Substitutions in a nanobody against a bacterial PIN family toxin

Our target is the PIN family toxin component of a bacterial toxin-antitoxin system: MRVVVDTNVFISAGLKENSPPETAIHLVAANHLFLKSTITEQELFVTLDRPRLMPLIDPRFRDWLRELMATAELVNITERIAACRDVRDDKFLELAVNGRADLIVTGDRDLLALNPFRGISIVTPADFVQSGGR

The starting nanobody, numbered sequentially along its chain: DVQLQASGGGSVQAGGSLRLSCVASQNISSMKLLGWYRQVPGSQRERVALIVNGIINYAGSVEGRFTISRDNAKNSIYLQMNNLKPEDSAVYYCRAYNYRTYWGQGTQVTVSS

Everything we say about structure and binding comes from computational prediction, not from measurement.

1. Once Tyr99Phe is in the sequence, predicted affinity is lower. In the starting design, Tyr99 of the binder's CDR3 loop lies against the target's Arg60, Phe61 and Trp64. Phenylalanine keeps the ring and drops only the hydroxyl, yet the mutant has no reliable docked pose. The hydroxyl seems to matter, although the starting contacts don't show why. The starting design remains the current lead.

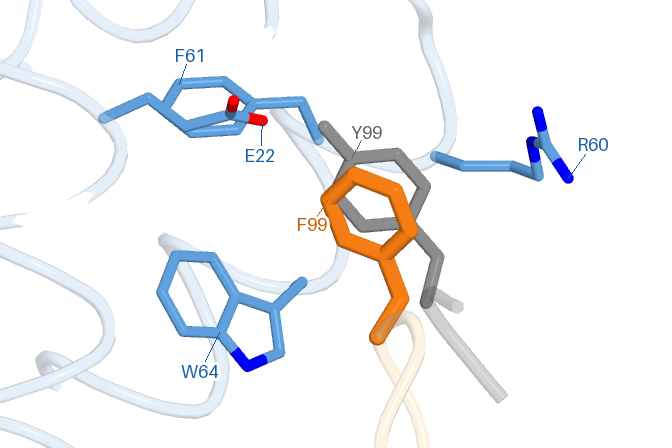
Tyr99Phe beside the target's Arg60, Phe61 and Trp64, with the old side chain in gray, the new one in orange and target residues in blue. Only one of the repeated predictions is pictured each time, with dashes for its possible hydrogen bonds; the discussion ignores those that don't recur across predictions.

2. Here's what Asn57Gln does to this binder: it leaves predicted affinity about the same. Asn57, in CDR2, hydrogen-bonds to the target's Asn31 and to the backbone of its Gly132. The longer glutamine simply rests against Gly132. Elsewhere, the binder's Arg47 loses its hold on the target's Asn31, and the binder's Asn53 loses a hydrogen bond to the target's Glu22. These polar links appear dispensable here, but there is no gain, so we keep Asn57.

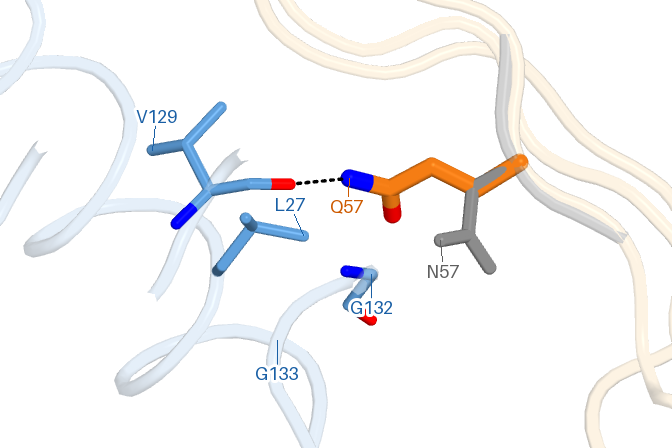
Asn57Gln near the target's Leu27, Val129 and Gly132, with the old binder laid onto the new pose.

3. Next we examine Tyr99Leu, and predicted binding is diminished by it. Leucine is hydrophobic, but it has no flat ring to lay against the target's Arg60, Phe61 and Trp64, and no hydroxyl. The complex cannot be modelled with confidence. We infer that hydrophobicity alone is not enough, and Tyr99 stays.

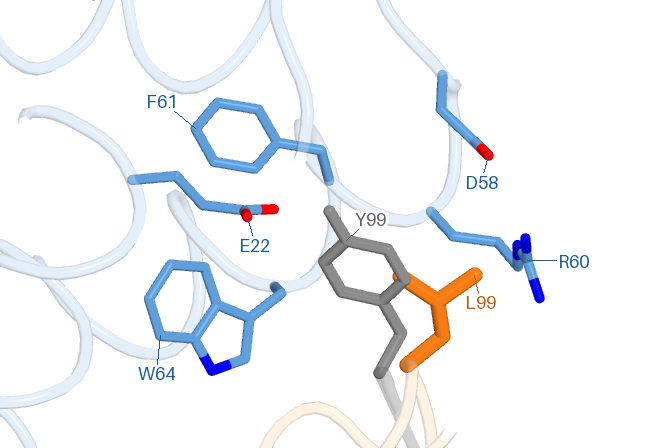
Tyr99Leu near the target's Arg60, Phe61 and Trp64, with the mutant laid onto the earlier design's pose.

4. In simulations of the complex, the Ile55Val mutant is predicted to bind more favorably than the current lead. Ile55, in CDR2, sits against the target's Val129 and Gly132. Valine, one carbon smaller, keeps Gly132 and trades Val129 for the target's Thr23. Perhaps the smaller branched side chain lets the loop settle more comfortably against that helix. This mutant becomes the current lead.

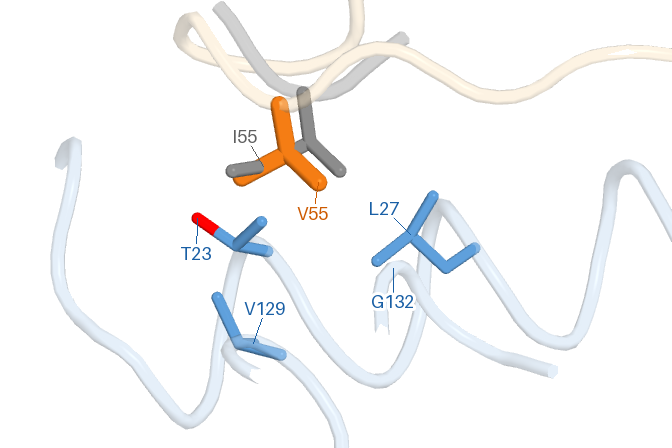
Ile55Val among the target's Thr23, Leu27, Val129 and Gly132.

5. When Asn53Tyr is introduced into the current lead, predicted binding declines sharply. Asn53, also in CDR2, hydrogen-bonds to the target's Glu22 and Thr23 and nestles against the latter. With tyrosine, no trustworthy pose emerges. A large ring probably cannot fit where a compact amide meets two neighboring polar residues. We keep Asn53.

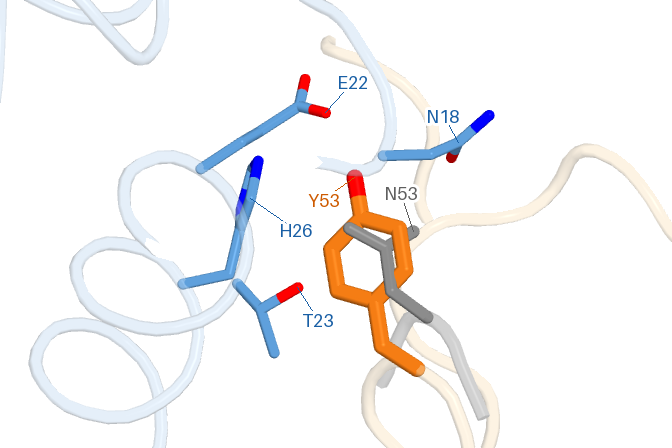
Asn53Tyr beside the target's Asn18, Glu22, Thr23 and His26.

6. With Lys32Tyr in the sequence, affinity is expected to be much lower. In the current lead, Lys32 of CDR1 forms salt bridges with the target's Glu17 and Glu22, and its chain runs along Glu22. Tyrosine puts a rigid, uncharged ring at this acidic patch, and the binder's placement becomes uncertain. Bulk or lost charge could be responsible, and this mutant cannot separate them. Lys32 stays.

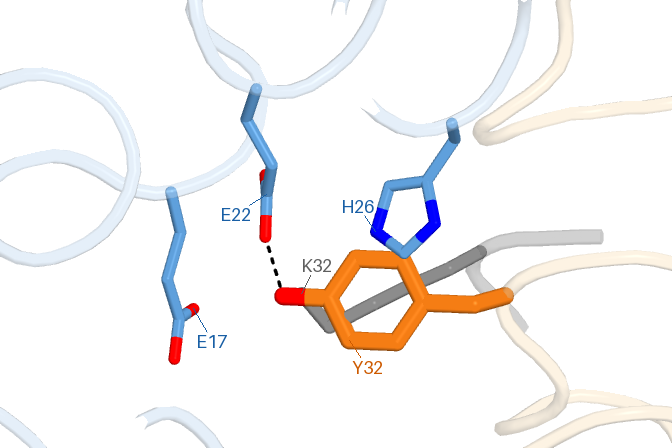
Lys32Tyr facing the target's Glu17, Glu22 and His26.

7. Here's what Leu50Pro does: it greatly lowers predicted affinity. Leu50, at the start of CDR2, only grazes the target's Ala30 and Asn31, so there is little contact to lose, yet the mutant has no dependable pose. Proline restricts the backbone and removes its hydrogen-bond donor, so the likely damage is to the binder's own shape. We keep the leucine.

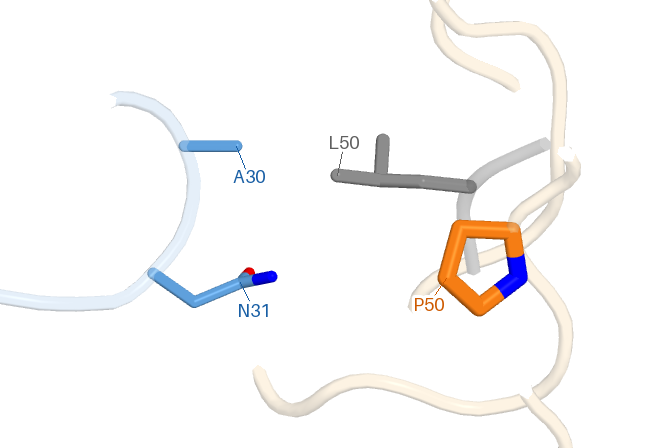
Leu50Pro near the target's Ala30 and Asn31.

8. Now consider Tyr97Phe. Predicted binding is greatly enhanced by it. In the current lead, Tyr97 of CDR3 makes only glancing contact with the target's His26 and Trp64. Without the hydroxyl, the ring packs against Trp64. The binder's neighboring residues also engage the target's His26: Lys32 leans on it, and Tyr99 both touches it and hydrogen-bonds to it. A nonpolar ring plausibly suits the tryptophan and lets these neighbors close in. The current lead is now Ile55Val+Tyr97Phe.

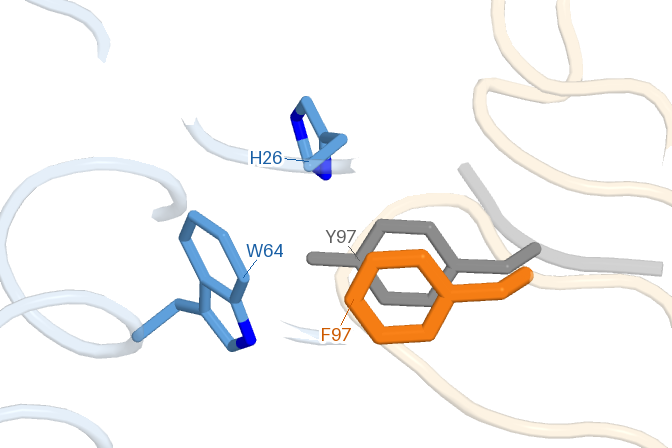
Tyr97Phe beside the target's His26 and Trp64.

9. In the modelled complex, the Asn57Thr mutant is expected to bind more favorably than the current lead. The binder gives up Asn57's hydrogen bonds to the target's Asn31 and the Gly132 backbone, and threonine merely brushes those residues and the target's Leu27. The contacts don't explain the gain, though a compact side chain may simply be easier to accommodate. We carry Asn57Thr forward with the two earlier substitutions.

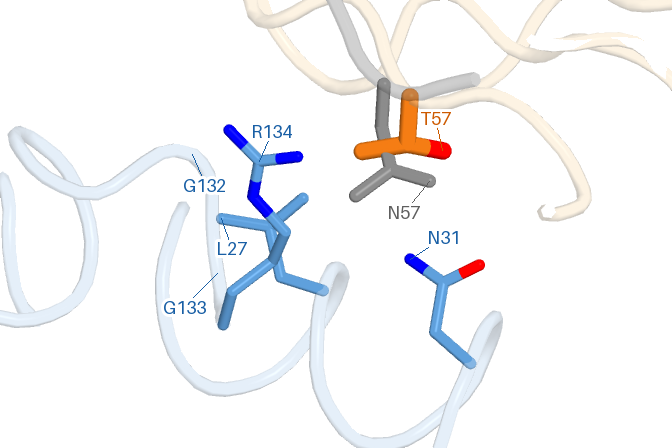
Asn57Thr near the target's Leu27, Asn31 and Gly132.

10. When Tyr99Trp goes into the current lead, predicted binding falls steeply. Tryptophan still covers the target's Arg60, Phe61 and Trp64, but both the packing and the hydrogen bond that Tyr99 makes with the target's His26 are gone. A larger ring apparently cannot replace tyrosine's particular shape and well-placed hydroxyl. Tyr99 stays.

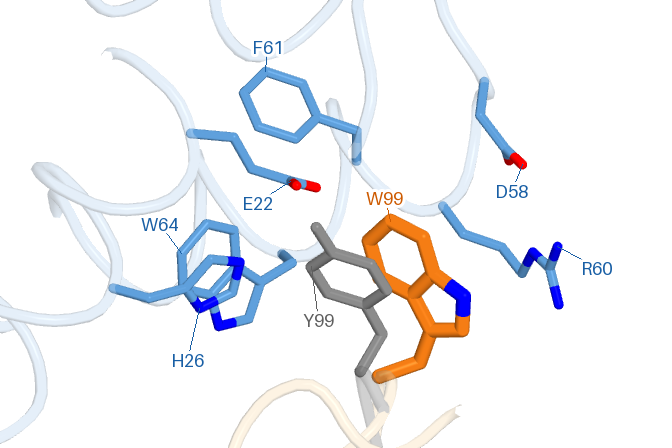
Tyr99Trp among the target's His26, Arg60, Phe61 and Trp64.

11. Once Asn98Trp is in place, predicted affinity is far lower. Asn98, in CDR3, scarcely reaches the target's Arg60, and tryptophan does no more. The changes are around it: the binder's Phe97 now touches the target's His26 and its Lys32 hydrogen-bonds to the target's Asn18, while its Tyr99 loses His26 altogether. The added bulk seems to disturb the loop without earning a contact of its own. We keep Asn98.

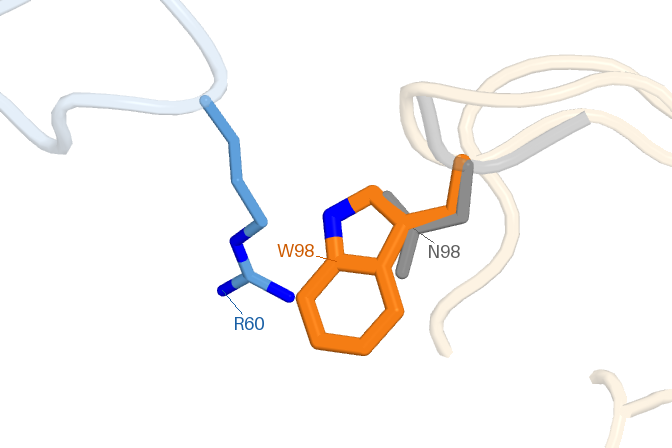
Asn98Trp near the target's Arg60.

12. Here's what Thr57Tyr does to the binder: it lowers predicted affinity. In place of threonine's light touch on the target's Leu27, Asn31 and Gly132, the ring presses against Asn31. The binder's Arg47 also gains a hydrogen bond to the backbone of the target's Ala30. More contact does not help, which again suggests that a small side chain suits this position. Thr57 stays.

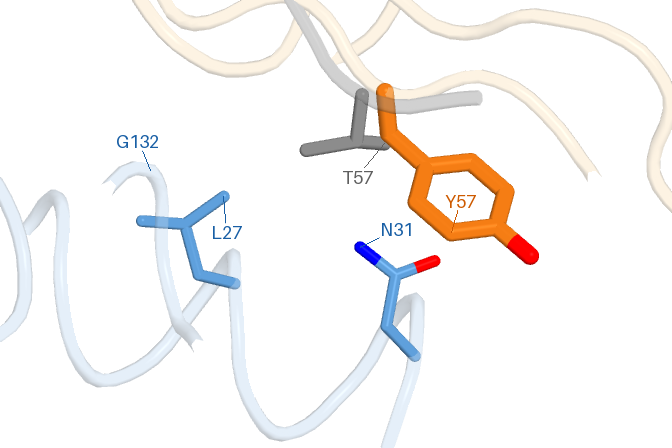
Thr57Tyr beside the target's Leu27, Asn31 and Gly132.

13. We turn to Asn98Asp, and predicted binding is essentially unaffected by it. Where asparagine hardly meets the target's Arg60, aspartate forms a salt bridge and a backbone hydrogen bond with it. The charges are complementary, but the cost of stripping water from them may cancel the benefit. The current lead keeps Asn98.

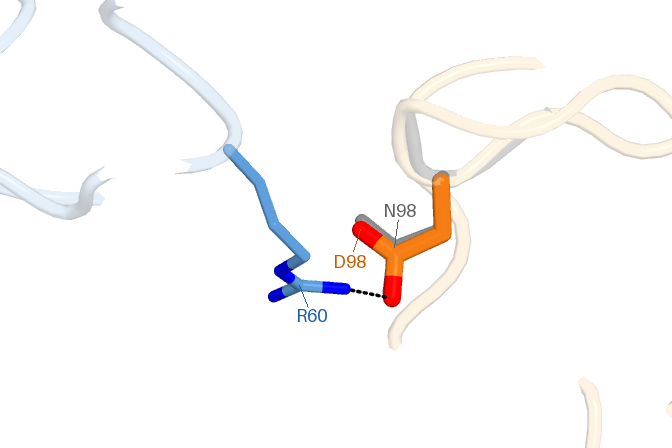
Asn98Asp beside the target's Arg60.

14. In simulations, the Lys32Thr mutant is predicted to bind about as favorably as the current lead. Threonine replaces the salt bridge to the target's Glu22 with a hydrogen bond, and still lies against Glu22 and His26. The binder shifts a little: Val52 meets the target's Thr23, Asn53 meets its Asn18, and Val55 leaves its Gly132. The binder's Arg47 trades packing against the target's Asn31 for a hydrogen bond to the Ala30 backbone. So positive charge looks optional at position 32, and tyrosine's trouble was more likely its bulk. With nothing gained, Lys32 stays.

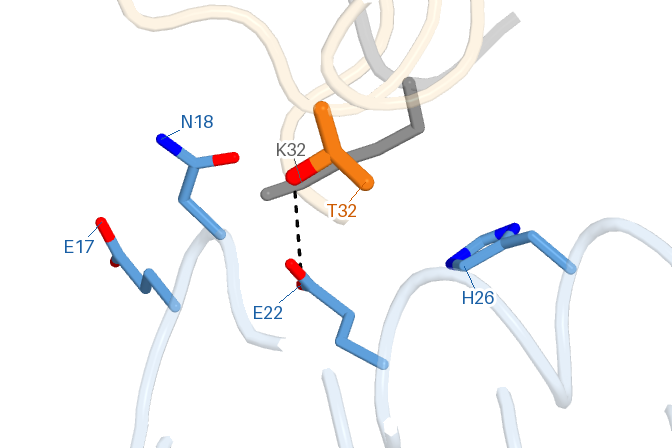
Lys32Thr facing the target's Glu17, Asn18, Glu22 and His26.

15. When Tyr99Phe is introduced again, now into the current lead, predicted binding declines. This time we have a pose to read. Phenylalanine keeps the target's Arg60 and Phe61, but loses its Trp64 and all contact with its His26. The binder's Phe97 picks up His26 and its Lys32 bonds to the target's Asn18, without making up the loss. The hydroxyl appears to hold the ring in position, so we keep Tyr99.

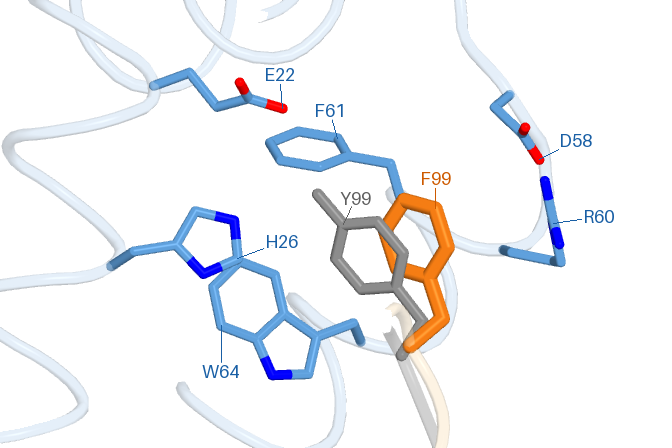
Tyr99Phe among the target's His26, Arg60, Phe61 and Trp64.

16. With Phe97His in the sequence, affinity is predicted to be lower. Histidine still packs against the target's Trp64 and adds a hydrogen bond to it, while the binder's Lys32 gains one to the target's Asn18. But the binder's Tyr99 lets go of both His26 and Trp64 on the target. Tyrosine at position 97 also left Tyr99 without His26, so a polar ring here may unsettle its neighbor. Phe97 stays.

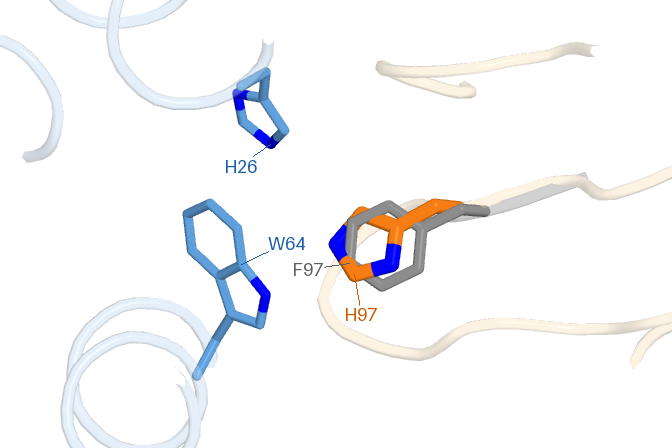
Phe97His beside the target's His26 and Trp64.

17. Here's what Tyr99Gln does: it sharply lowers predicted affinity. Glutamine touches and hydrogen-bonds to the target's Arg60, but abandons its His26, Phe61 and Trp64. The binder's Phe97 gains contact with His26, to little avail. A polar tip without a ring seems unable to span this aromatic patch, and Tyr99 stays.

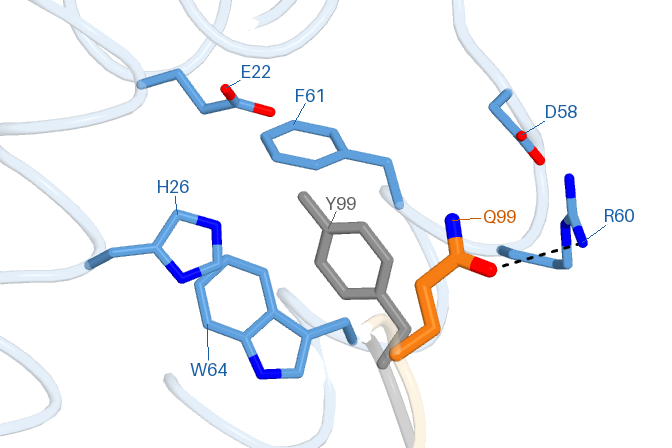
Tyr99Gln among the target's His26, Arg60, Phe61 and Trp64.

The best design overall is Ile55Val+Asn57Thr+Tyr97Phe. It has a confidently modelled interface and is predicted to bind far better than the starting nanobody.

Its sequence is: DVQLQASGGGSVQAGGSLRLSCVASQNISSMKLLGWYRQVPGSQRERVALIVNGVITYAGSVEGRFTISRDNAKNSIYLQMNNLKPEDSAVYYCRAFNYRTYWGQGTQVTVSS

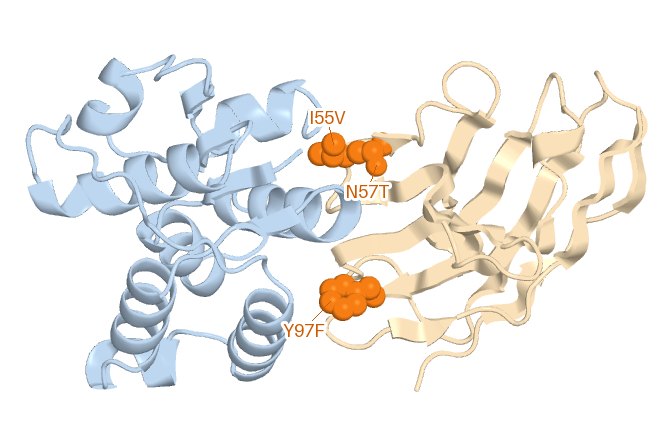
The whole final complex, with the target in pale blue, the binder in pale orange and the side chains that differ from the start as orange spheres.

So what does this target want from a binder? Above all, the predictions favor a pair of rings in CDR3. Position 97 does best with nonpolar phenylalanine against the target's Trp64. Position 99 does best with tyrosine, whose ring covers the target's Arg60, Phe61 and Trp64 and whose hydroxyl can reach its His26.

In CDR2, the predictions favor compact side chains: valine at 55 against the target's Leu27 and Gly132, threonine at 57, and asparagine at 53 bonding to the target's Glu22 and Thr23. Position 32 accepts lysine or threonine as a polar partner for Glu22. Three binder residues that were never varied complete the modelled interface: Val52 against the target's His26 and Leu27, Arg47 bonded to its Asn31, and Glu63 paired with its Arg134.

The predictions argue against large rings at binder positions 32, 53, 57 and 98, proline at 50, polar rings at 97, and every replacement tried for Tyr99. An extra hydrogen bond or salt bridge does not by itself improve predicted binding, and here the fit of the two CDR3 rings appears to count for more.